# Tuning a two-helix minibinder against ribosomal protein eS24

A leucine set between a proline and a second leucine, on a loop beside a stretch of β-sheet, is the landmark of this site. The target is small ribosomal subunit protein eS24 from a Candidatus Bathyarchaeota archaeon, possibly a single domain of it.

Target sequence: MVEAKIVKEVENPLLKRREILFEVPHPRGHTPSVAEAREAVSALKNAPLEAVYVLSLRSMSGRQSSIGRAHVYLSPDYAKIEPEHVRIANLPPQEKKQRKEELKKRKMEMKAKAVGGKK

Starting binder, 69 residues: PEIQIHILMNIQNNIHNIAFKTVKKIKKKAKKAGPKERKKLIKTAKKIIKIEEKIDKILDKIIIKIAAA

In silico complex, binder last:
Amino acid sequence: MVEAKIVKEVENPLLKRREILFEVPHPRGHTPSVAEAREAVSALKNAPLEAVYVLSLRSMSGRQSSIGRAHVYLSPDYAKIEPEHVRIANLPPQEKKQRKEELKKRKMEMKAKAVGGKK
Amino acid sequence: PEIQIHILMNIQNNIHNIAFKTVKKIKKKAKKAGPKERKKLIKTAKKIIKIEEKIDKILDKIIIKIAAA
């Protein structure tokens, strides 16, 4: 489990979340995944995983660390306003792959419908 | 750098809040509108969301660059 520390935190009362700028040290050269960073922020803020979404995560070549941005909502219910592409990006790898395949299948079905509609 | 990051993150919050309120008002109007006006209002809401996402990405890059310096 990687550990995160807060670089800067700003509250957003209207959207009922905290805007988090965080750093994840990786002195052994292991770059954390989005899922690992999500768990680290969840533990740091003592918040349910379903209330936490990582928006960005960027490795810093000269520092042996990564800097990222996350939203920590007051509760999982408020986190439902997070855009679908962000929610998919934060899923475990198996579920992320499944959701991407479902979206691809839907796009192909709609494309086939548009072409076939003239027949 | 802490002051710059704080200002930039507050700007991000302001942009998100303005976009959220504006899109909410547009969606409310769209529920009452006829089909032609509803389509136009939904298109405007989508455009606002796209602009917000572009600005947010630009600010993220700047904030991370400052934090890394």

At the start, the binder's first helix runs from target Lys8 and Val10 to the loop at Leu14 and Leu15, while its second meets target Leu21, Arg58 and Arg69. All structures and outcomes here are computed predictions, with no laboratory measurement behind them. Each mutant is made from the best binder so far, called the reference, and compared with it.

## 1. Positions 6, 20 and 22

Binder His6 rests on target Lys8 and binder Phe20 on target Leu15, while Thr22 has no steady partner. What follows from changing histidine 6 to aspartate, phenylalanine 20 to tyrosine and threonine 22 to isoleucine?

Predicted binding is about the same, so the reference stays. Asp6 adds a salt bridge to target Lys8 and Tyr20 reaches both loop leucines, without net benefit.

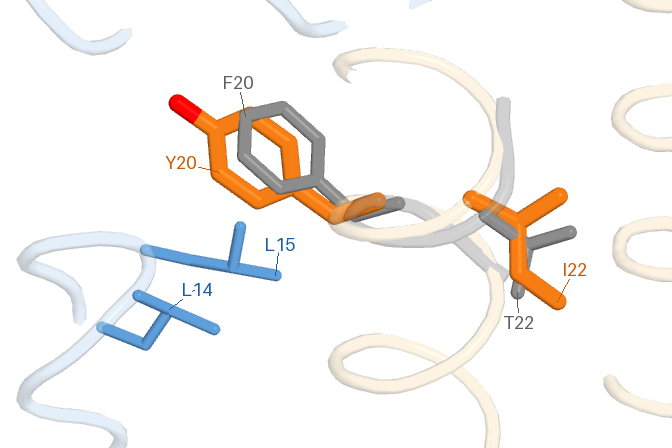
Phenylalanine 20 to tyrosine and threonine 22 to isoleucine, with old side chains gray, new ones orange, and target Leu14 and Leu15 blue. In every panel, a dashed line is a polar contact in that particular model; only those that persist from model to model count as bonds in the text.

## 2. Positions 2 and 17

Binder Glu2 grazes target Lys8, and binder Asn17 hydrogen-bonds to target Asn12 and touches Leu14. How do glutamate 2 to arginine and asparagine 17 to threonine fare?

The pair is computed to be unfavorable, and no reliable bound arrangement emerges. Threonine may be too short for the hydrogen bond, or arginine may repel the lysine.

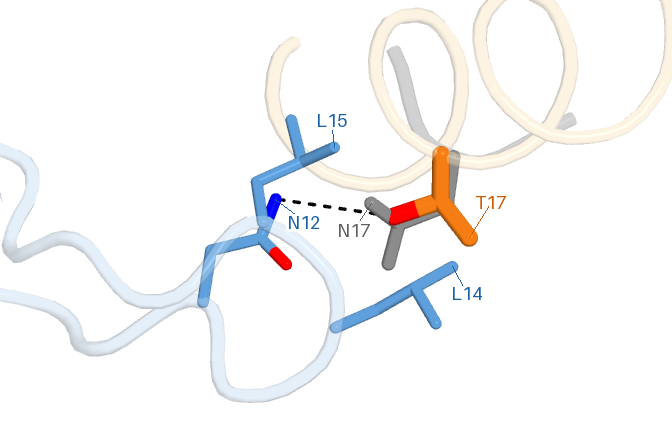
Asparagine 17 to threonine, with target Asn12, Leu14 and Leu15.

## 3. Positions 16 and 20

Binder His16 brushes target Leu15 and Arg17, and binder Phe20 lies against that same leucine. What about histidine 16 to glutamate with phenylalanine 20 to tryptophan?

This mutant is predicted to bind more weakly. Trp20 extends to target Ile81, and Glu16 forms a salt bridge with target Arg17. However, the new carboxylate also sits near target Glu19, where repulsion may outweigh those gains.

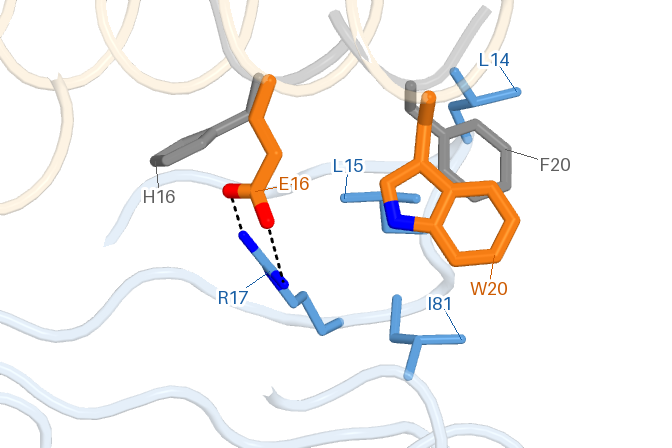
Histidine 16 to glutamate and phenylalanine 20 to tryptophan, with target Leu15, Arg17 and Ile81.

## 4. Positions 9 and 16

Binder Met9 covers target Lys8, Val10, Glu19 and Leu21, while binder His16 skims target Leu15 and Arg17. What do methionine 9 to phenylalanine and histidine 16 to asparagine do?

They are computed to be favorable, and both enter the reference. Phe9 keeps methionine's partners and adds target Arg69, while Asn16 makes only glancing contact. A flat, rigid ring plausibly covers the sheet better, though neither mutation is tested alone.

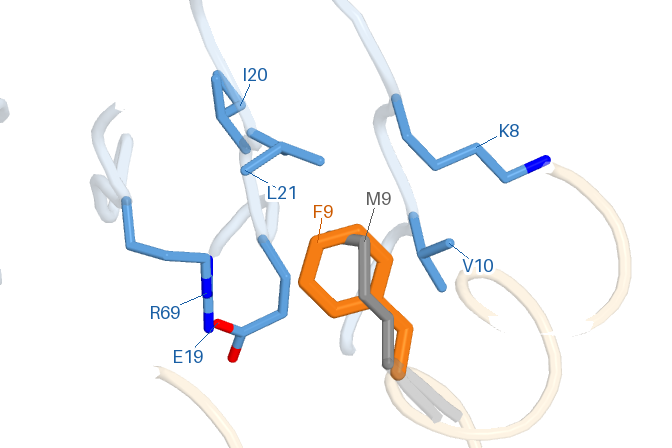
Methionine 9 to phenylalanine, with target Lys8, Val10, Glu19, Leu21 and Arg69.

## 5. Position 15

Binder Ile15, in the first helix, makes no lasting contact with the target. What is the effect of isoleucine 15 to alanine?

The mutant is predicted to bind far more weakly. Ala15 has no steady partner either, yet the binder shifts. Contacts do not explain this; the larger side chain may support the binder's own fold.

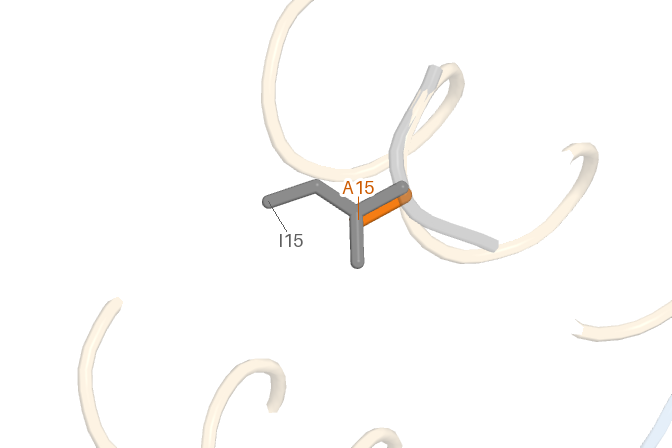
Isoleucine 15 to alanine, with no target residue near enough to draw.

## 6. Positions 20 and 53

Binder Phe20 now touches both loop leucines, and Glu53, in its second helix, grazes target Pro83 and His85. How do phenylalanine 20 to tyrosine and glutamate 53 to arginine compare?

The combination is computed to be unfavorable. Tyr20 sits on target Pro13 and Leu14, and Arg53 finds only faint contacts. Binder Asn13 loses its hydrogen bond to target Asn12, so the cost may lie in a loosened first helix.

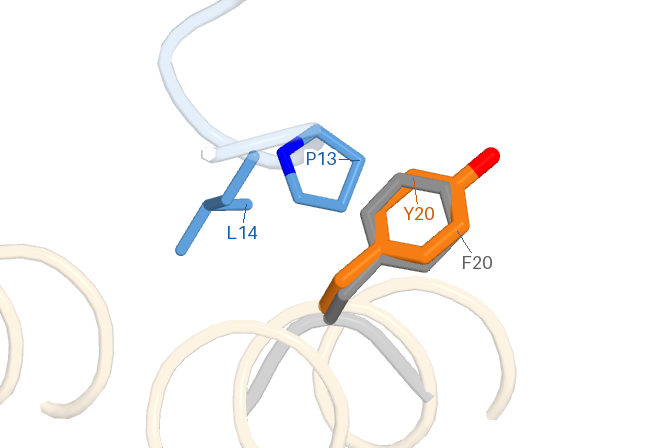
Phenylalanine 20 to tyrosine, with target Pro13 and Leu14.

## 7. Position 56

Binder Asp56 has had no steady partner since mutant 4 cost it a salt bridge to target Arg69. What comes of aspartate 56 to valine?

This mutant is predicted to bind more tightly and becomes the reference. Val56 settles against target Glu19, and the binder shifts so that its Gln12 hydrogen-bonds to that glutamate and touches target Val10. Removing a negative charge near an acidic residue probably eases the approach.

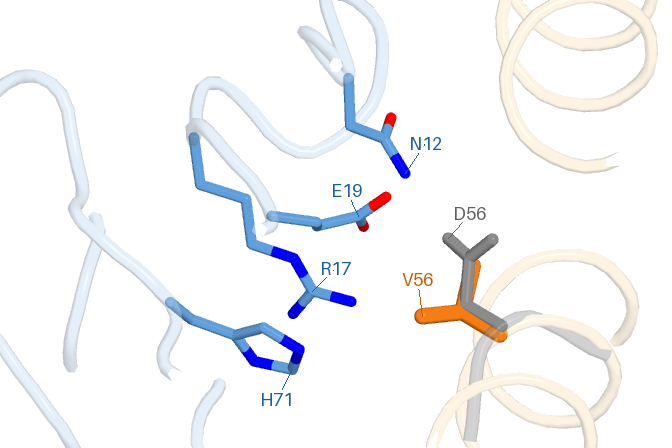
Aspartate 56 to valine, with target Asn12, Arg17, Glu19 and His71.

## 8. Positions 6 and 20

Binder His6 now hydrogen-bonds to target Lys8, and binder Phe20 lies on target Pro13 and Leu14. In this setting, what do histidine 6 to aspartate and phenylalanine 20 to tyrosine bring?

The computed effect is neutral, and neither is kept. Asp6 trades the hydrogen bond for a salt bridge and Tyr20 keeps the same partners, apparently an even exchange.

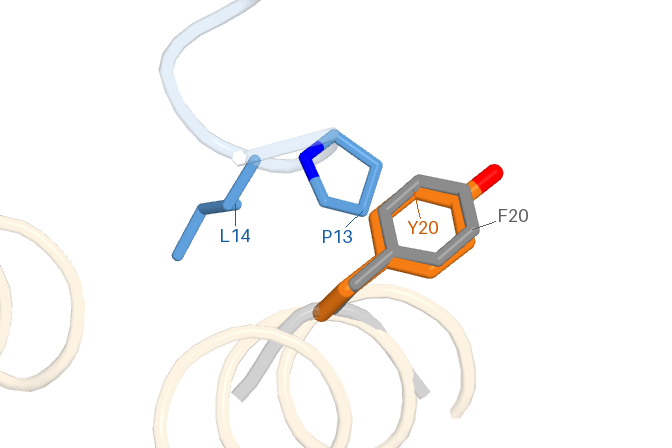
Phenylalanine 20 to tyrosine, beside target Pro13 and Leu14.

## 9. Position 12

Binder Gln12 leans on target Val10 and hydrogen-bonds to target Glu19. How does glutamine 12 to leucine turn out?

It is computed to be strongly unfavorable, and the binder cannot be placed with confidence. A branched, nonpolar side chain may fit poorly beside the glutamate, where a slender amide is accommodated.

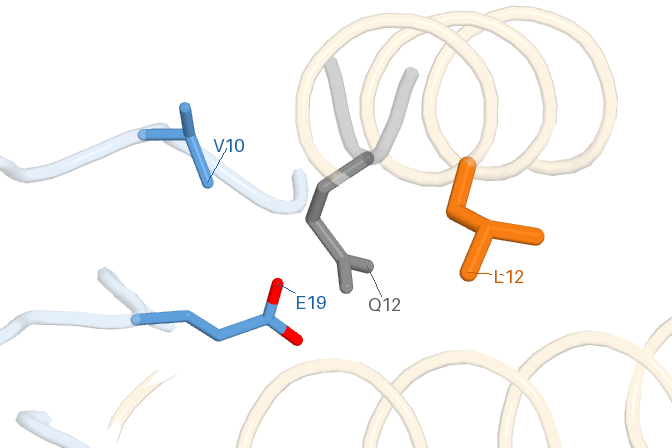
Glutamine 12 to leucine, with target Val10 and Glu19.

## 10. Positions 12, 64 and 65

Binder Gln12 meets target Val10 and Glu19. Binder Ile64 covers target Arg58 and Ile67 through Arg69, and its neighbor Lys65 brushes that Arg58. What if glutamine 12 to leucine comes with isoleucine 64 to phenylalanine and lysine 65 to threonine?

The mutant is predicted to bind far more weakly, with no dependable placement. Leu12 alone could account for this, so the other mutations cannot be judged.

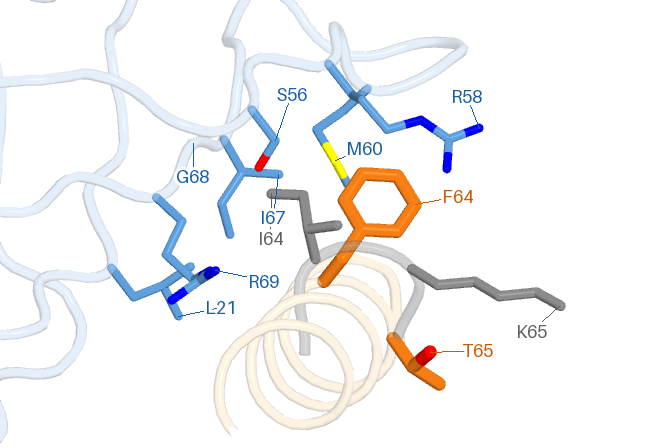
Isoleucine 64 to phenylalanine and lysine 65 to threonine, with target Arg58, Ile67, Gly68 and Arg69.

## 11. Position 53

Binder Glu53 now rests against target Leu15. What does glutamate 53 to tryptophan do?

The mutation is computed to be unfavorable. Trp53 engages target Pro83, His85 and Val86, hydrogen-bonding to the histidine, but the binder moves and its Gln12 leaves target Val10 and Glu19. The large ring seems to gain an outlying patch at the center's expense.

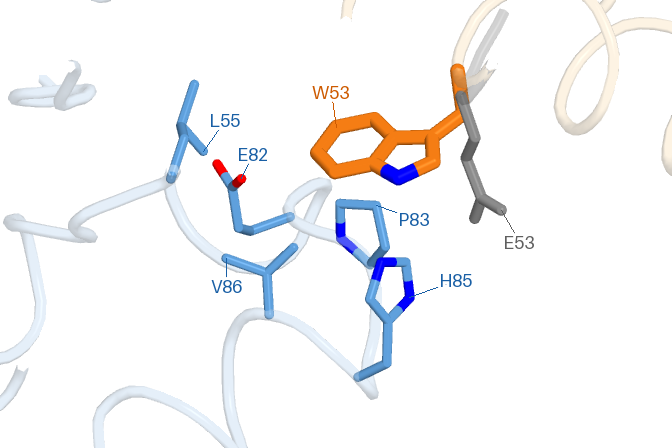
Glutamate 53 to tryptophan, with target Pro83, His85 and Val86.

## 12. Position 53

Starting from the same contact with target Leu15, what does glutamate 53 to arginine do?

Predicted binding is essentially unchanged, and the reference stands. Arg53 keeps the leucine contact and hydrogen-bonds to the backbone of target Ile81. Either side chain offers a hydrocarbon stem, which may matter more here than its charge.

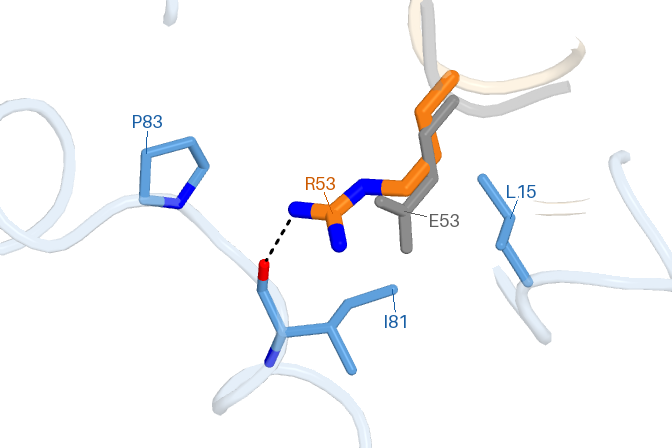
Glutamate 53 to arginine, with target Leu15, Ile81 and Pro83.

## 13. Positions 52 and 67

Binder Glu52 hydrogen-bonds to target Asn12 and touches both loop leucines, while binder Ala67 sits on target Leu21 and Ile67. What follows glutamate 52 to tyrosine and alanine 67 to glutamine?

Much weaker binding is predicted. Tyr52 retains glutamate's contacts, but Gln67 exchanges the hydrophobic ones for a backbone hydrogen bond with target Arg58, and the binder shifts. Glutamine may be too large for alanine's niche.

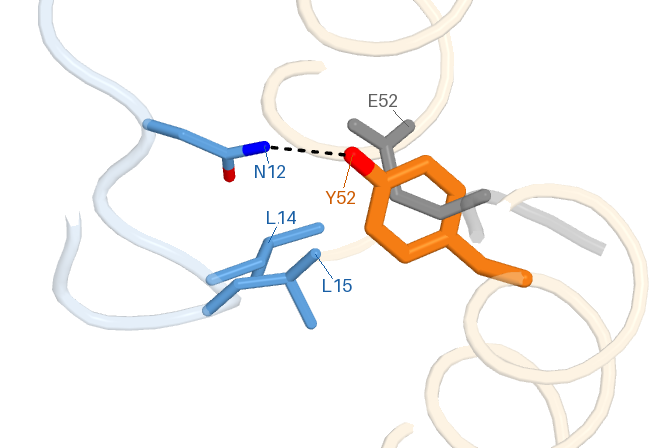
Glutamate 52 to tyrosine, with target Asn12, Leu14 and Leu15.

## 14. Positions 16, 52 and 60

Binder Asn16 hydrogen-bonds to target Asn12, Glu19 and the Glu11 backbone. Binder Glu52 meets target Asn12 and the loop leucines, and binder Asp60 has a salt bridge to target Arg69 and a hydrogen bond to His71. How do asparagine 16 to histidine, glutamate 52 to histidine and aspartate 60 to tryptophan fare?

Together they are computed to be favorable, and all three join the reference. His16 touches target Asn12, His52 touches target Leu14, and Trp60 spreads over target Glu19, Ile20, Leu21 and Arg69. Burying that surface may repay the lost polar bonds, although no single mutation can be credited.

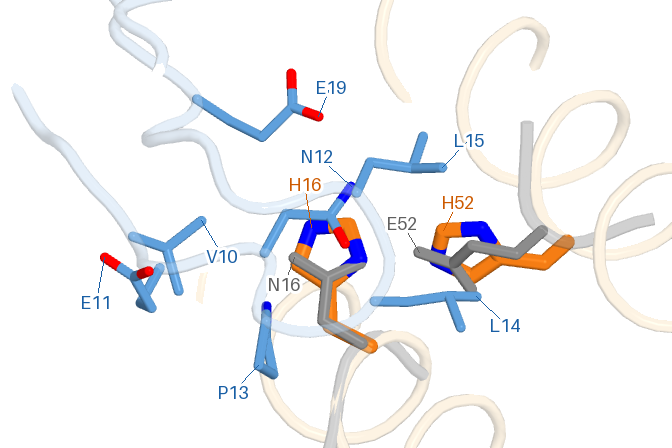
Asparagine 16 to histidine and glutamate 52 to histidine, with target Asn12, Leu14, Leu15 and Glu19.

## 15. Positions 5, 23 and 49

Binder Ile5 contacts target Leu21, while binder Val23 and Ile49 both meet target Leu14. What results from isoleucine 5 to valine, valine 23 to methionine and isoleucine 49 to alanine?

The mutant is predicted to bind more weakly. Met23 holds its contact, but Val5 scarcely reaches the target and Ala49 loses touch. The shorter side chains probably leave both leucines less covered.

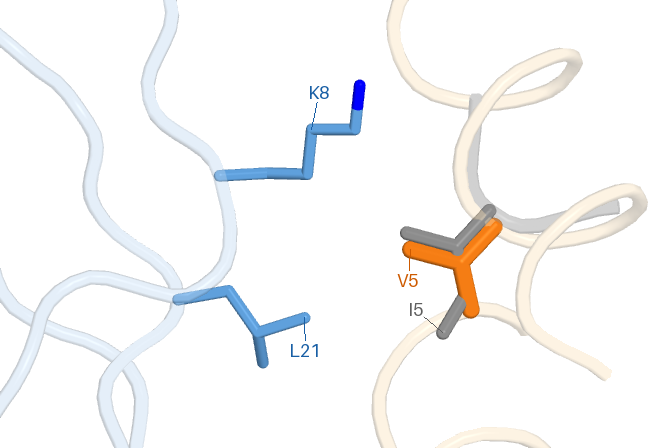
Isoleucine 5 to valine, with target Lys8 and Leu21.

## 16. Positions 16, 19 and 60

In the binder, His16 touches target Asn12, Ala19 skims target Leu14, and Trp60 spans the sheet around target Leu21. What about histidine 16 to threonine, alanine 19 to threonine and tryptophan 60 to aspartate?

This set is computed to be highly unfavorable. Both threonines touch their predecessors' partners, and Asp60 regains its polar bonds to target Arg69 and His71. Losing the broad ring is the likeliest cause, though it is not isolated.

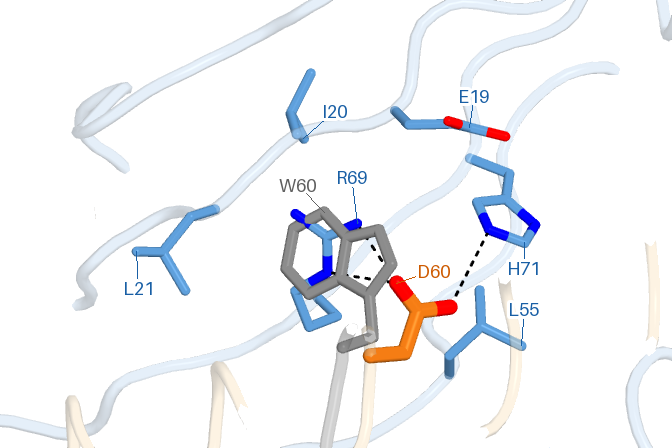
Tryptophan 60 to aspartate, with target Glu19, Leu21, Arg69 and His71.

## 17. Positions 52 and 68

Binder His52 lies on target Leu14, and binder Ala68 lightly brushes target Arg58, Met60, Ser61 and Ile67. What happens with histidine 52 to phenylalanine and alanine 68 to phenylalanine?

Predicted binding is far weaker, and the model settles on no trustworthy complex. A bulky ring at the helix end might crowd the target, but there are no contacts to confirm it.

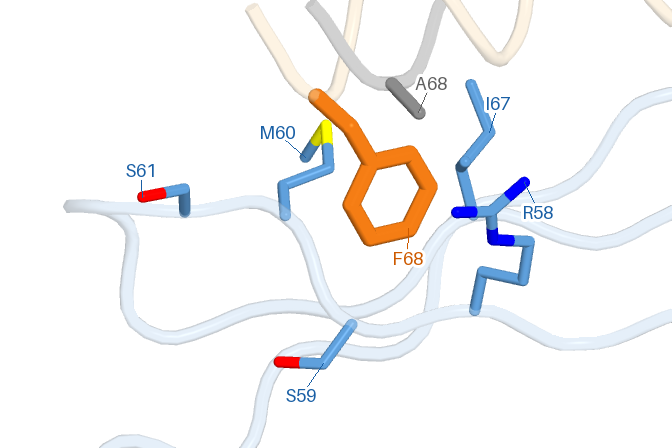
Alanine 68 to phenylalanine, with target Arg58, Met60, Ser61 and Ile67.

## 18. Positions 6 and 64

Binder His6 rests on and hydrogen-bonds to target Lys8, while binder Ile64 covers target Arg58 and Gly68. How do histidine 6 to tryptophan and isoleucine 64 to glutamine compare?

They are computed to be very unfavorable, leaving the binder's placement uncertain. Glutamine may lose isoleucine's nonpolar fit, or tryptophan may crowd the lysine.

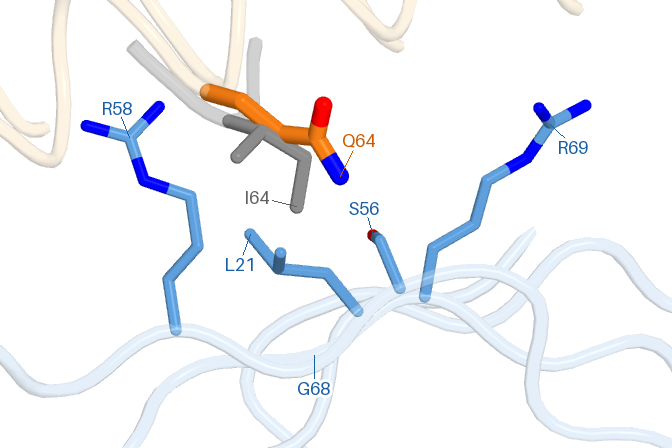
Isoleucine 64 to glutamine, with target Arg58, Gly68 and Arg69.

## 19. Position 12

Binder Gln12 now touches target Val10 and Glu19 without a hydrogen bond. What is the effect of glutamine 12 to tyrosine?

The mutant is predicted to bind far more weakly. Tyr12 keeps both partners and even hydrogen-bonds to the glutamate, while binder Phe9 loses target Glu9 and binder Glu53 loses target Leu15. These changes hardly explain so large a drop; the ring's bulk may disturb the overall fit.

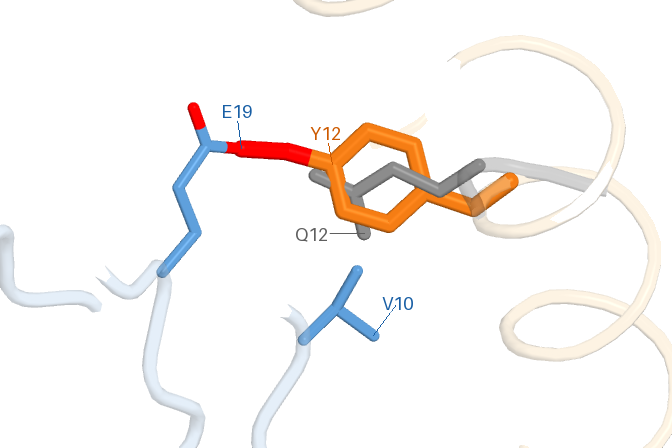
Glutamine 12 to tyrosine, with target Val10 and Glu19.

## What the target wants

The best design is mutant 14, predicted to bind far more tightly than the start, with a confidently modelled interface. It carries Phe9, His52, Val56 and Trp60, and position 16 is histidine again.

Final binder: PEIQIHILFNIQNNIHNIAFKTVKKIKKKAKKAGPKERKKLIKTAKKIIKIHEKIVKILWKIIIKIAAA

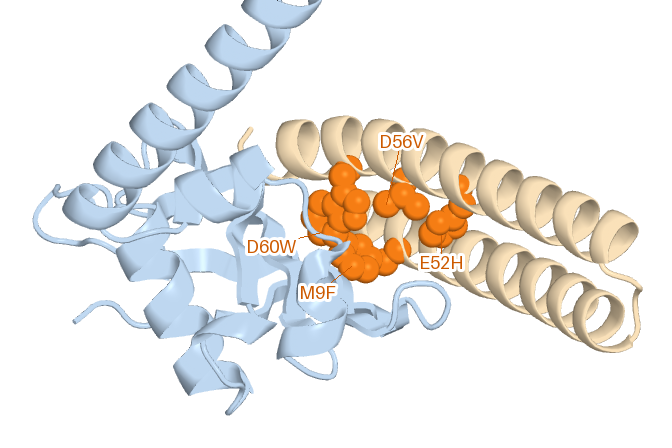
The final complex, with the target pale blue, the binder pale orange and side chains that differ from the start as orange spheres.

The predictions favor covering two patches. Over the sheet around target Val10 and Leu21, they favor aromatic rings at binder positions 9 and 60, isoleucines at 5, 63 and 64, and a small alanine at 67. Around target Leu14, they favor a largely nonpolar collar of binder Phe20, Val23, Ile49 and His52. Much of this is inferred from contacts and combined mutations.

Single mutations give firmer guidance: glutamine over leucine or tyrosine at binder position 12, valine over aspartate at 56, and isoleucine over alanine at 15, even without target contact. Position 53 accepts glutamate or arginine, and position 6 appears to accept histidine or aspartate beside target Lys8.

The predictions argue against acidic side chains near target Glu19, trimming the hydrophobic contacts, placing tryptophan at binder position 53 and, more tentatively, enlarging binder Ala67 or Ala68. Here they reward close, well-shaped packing more consistently than an extra hydrogen bond or salt bridge.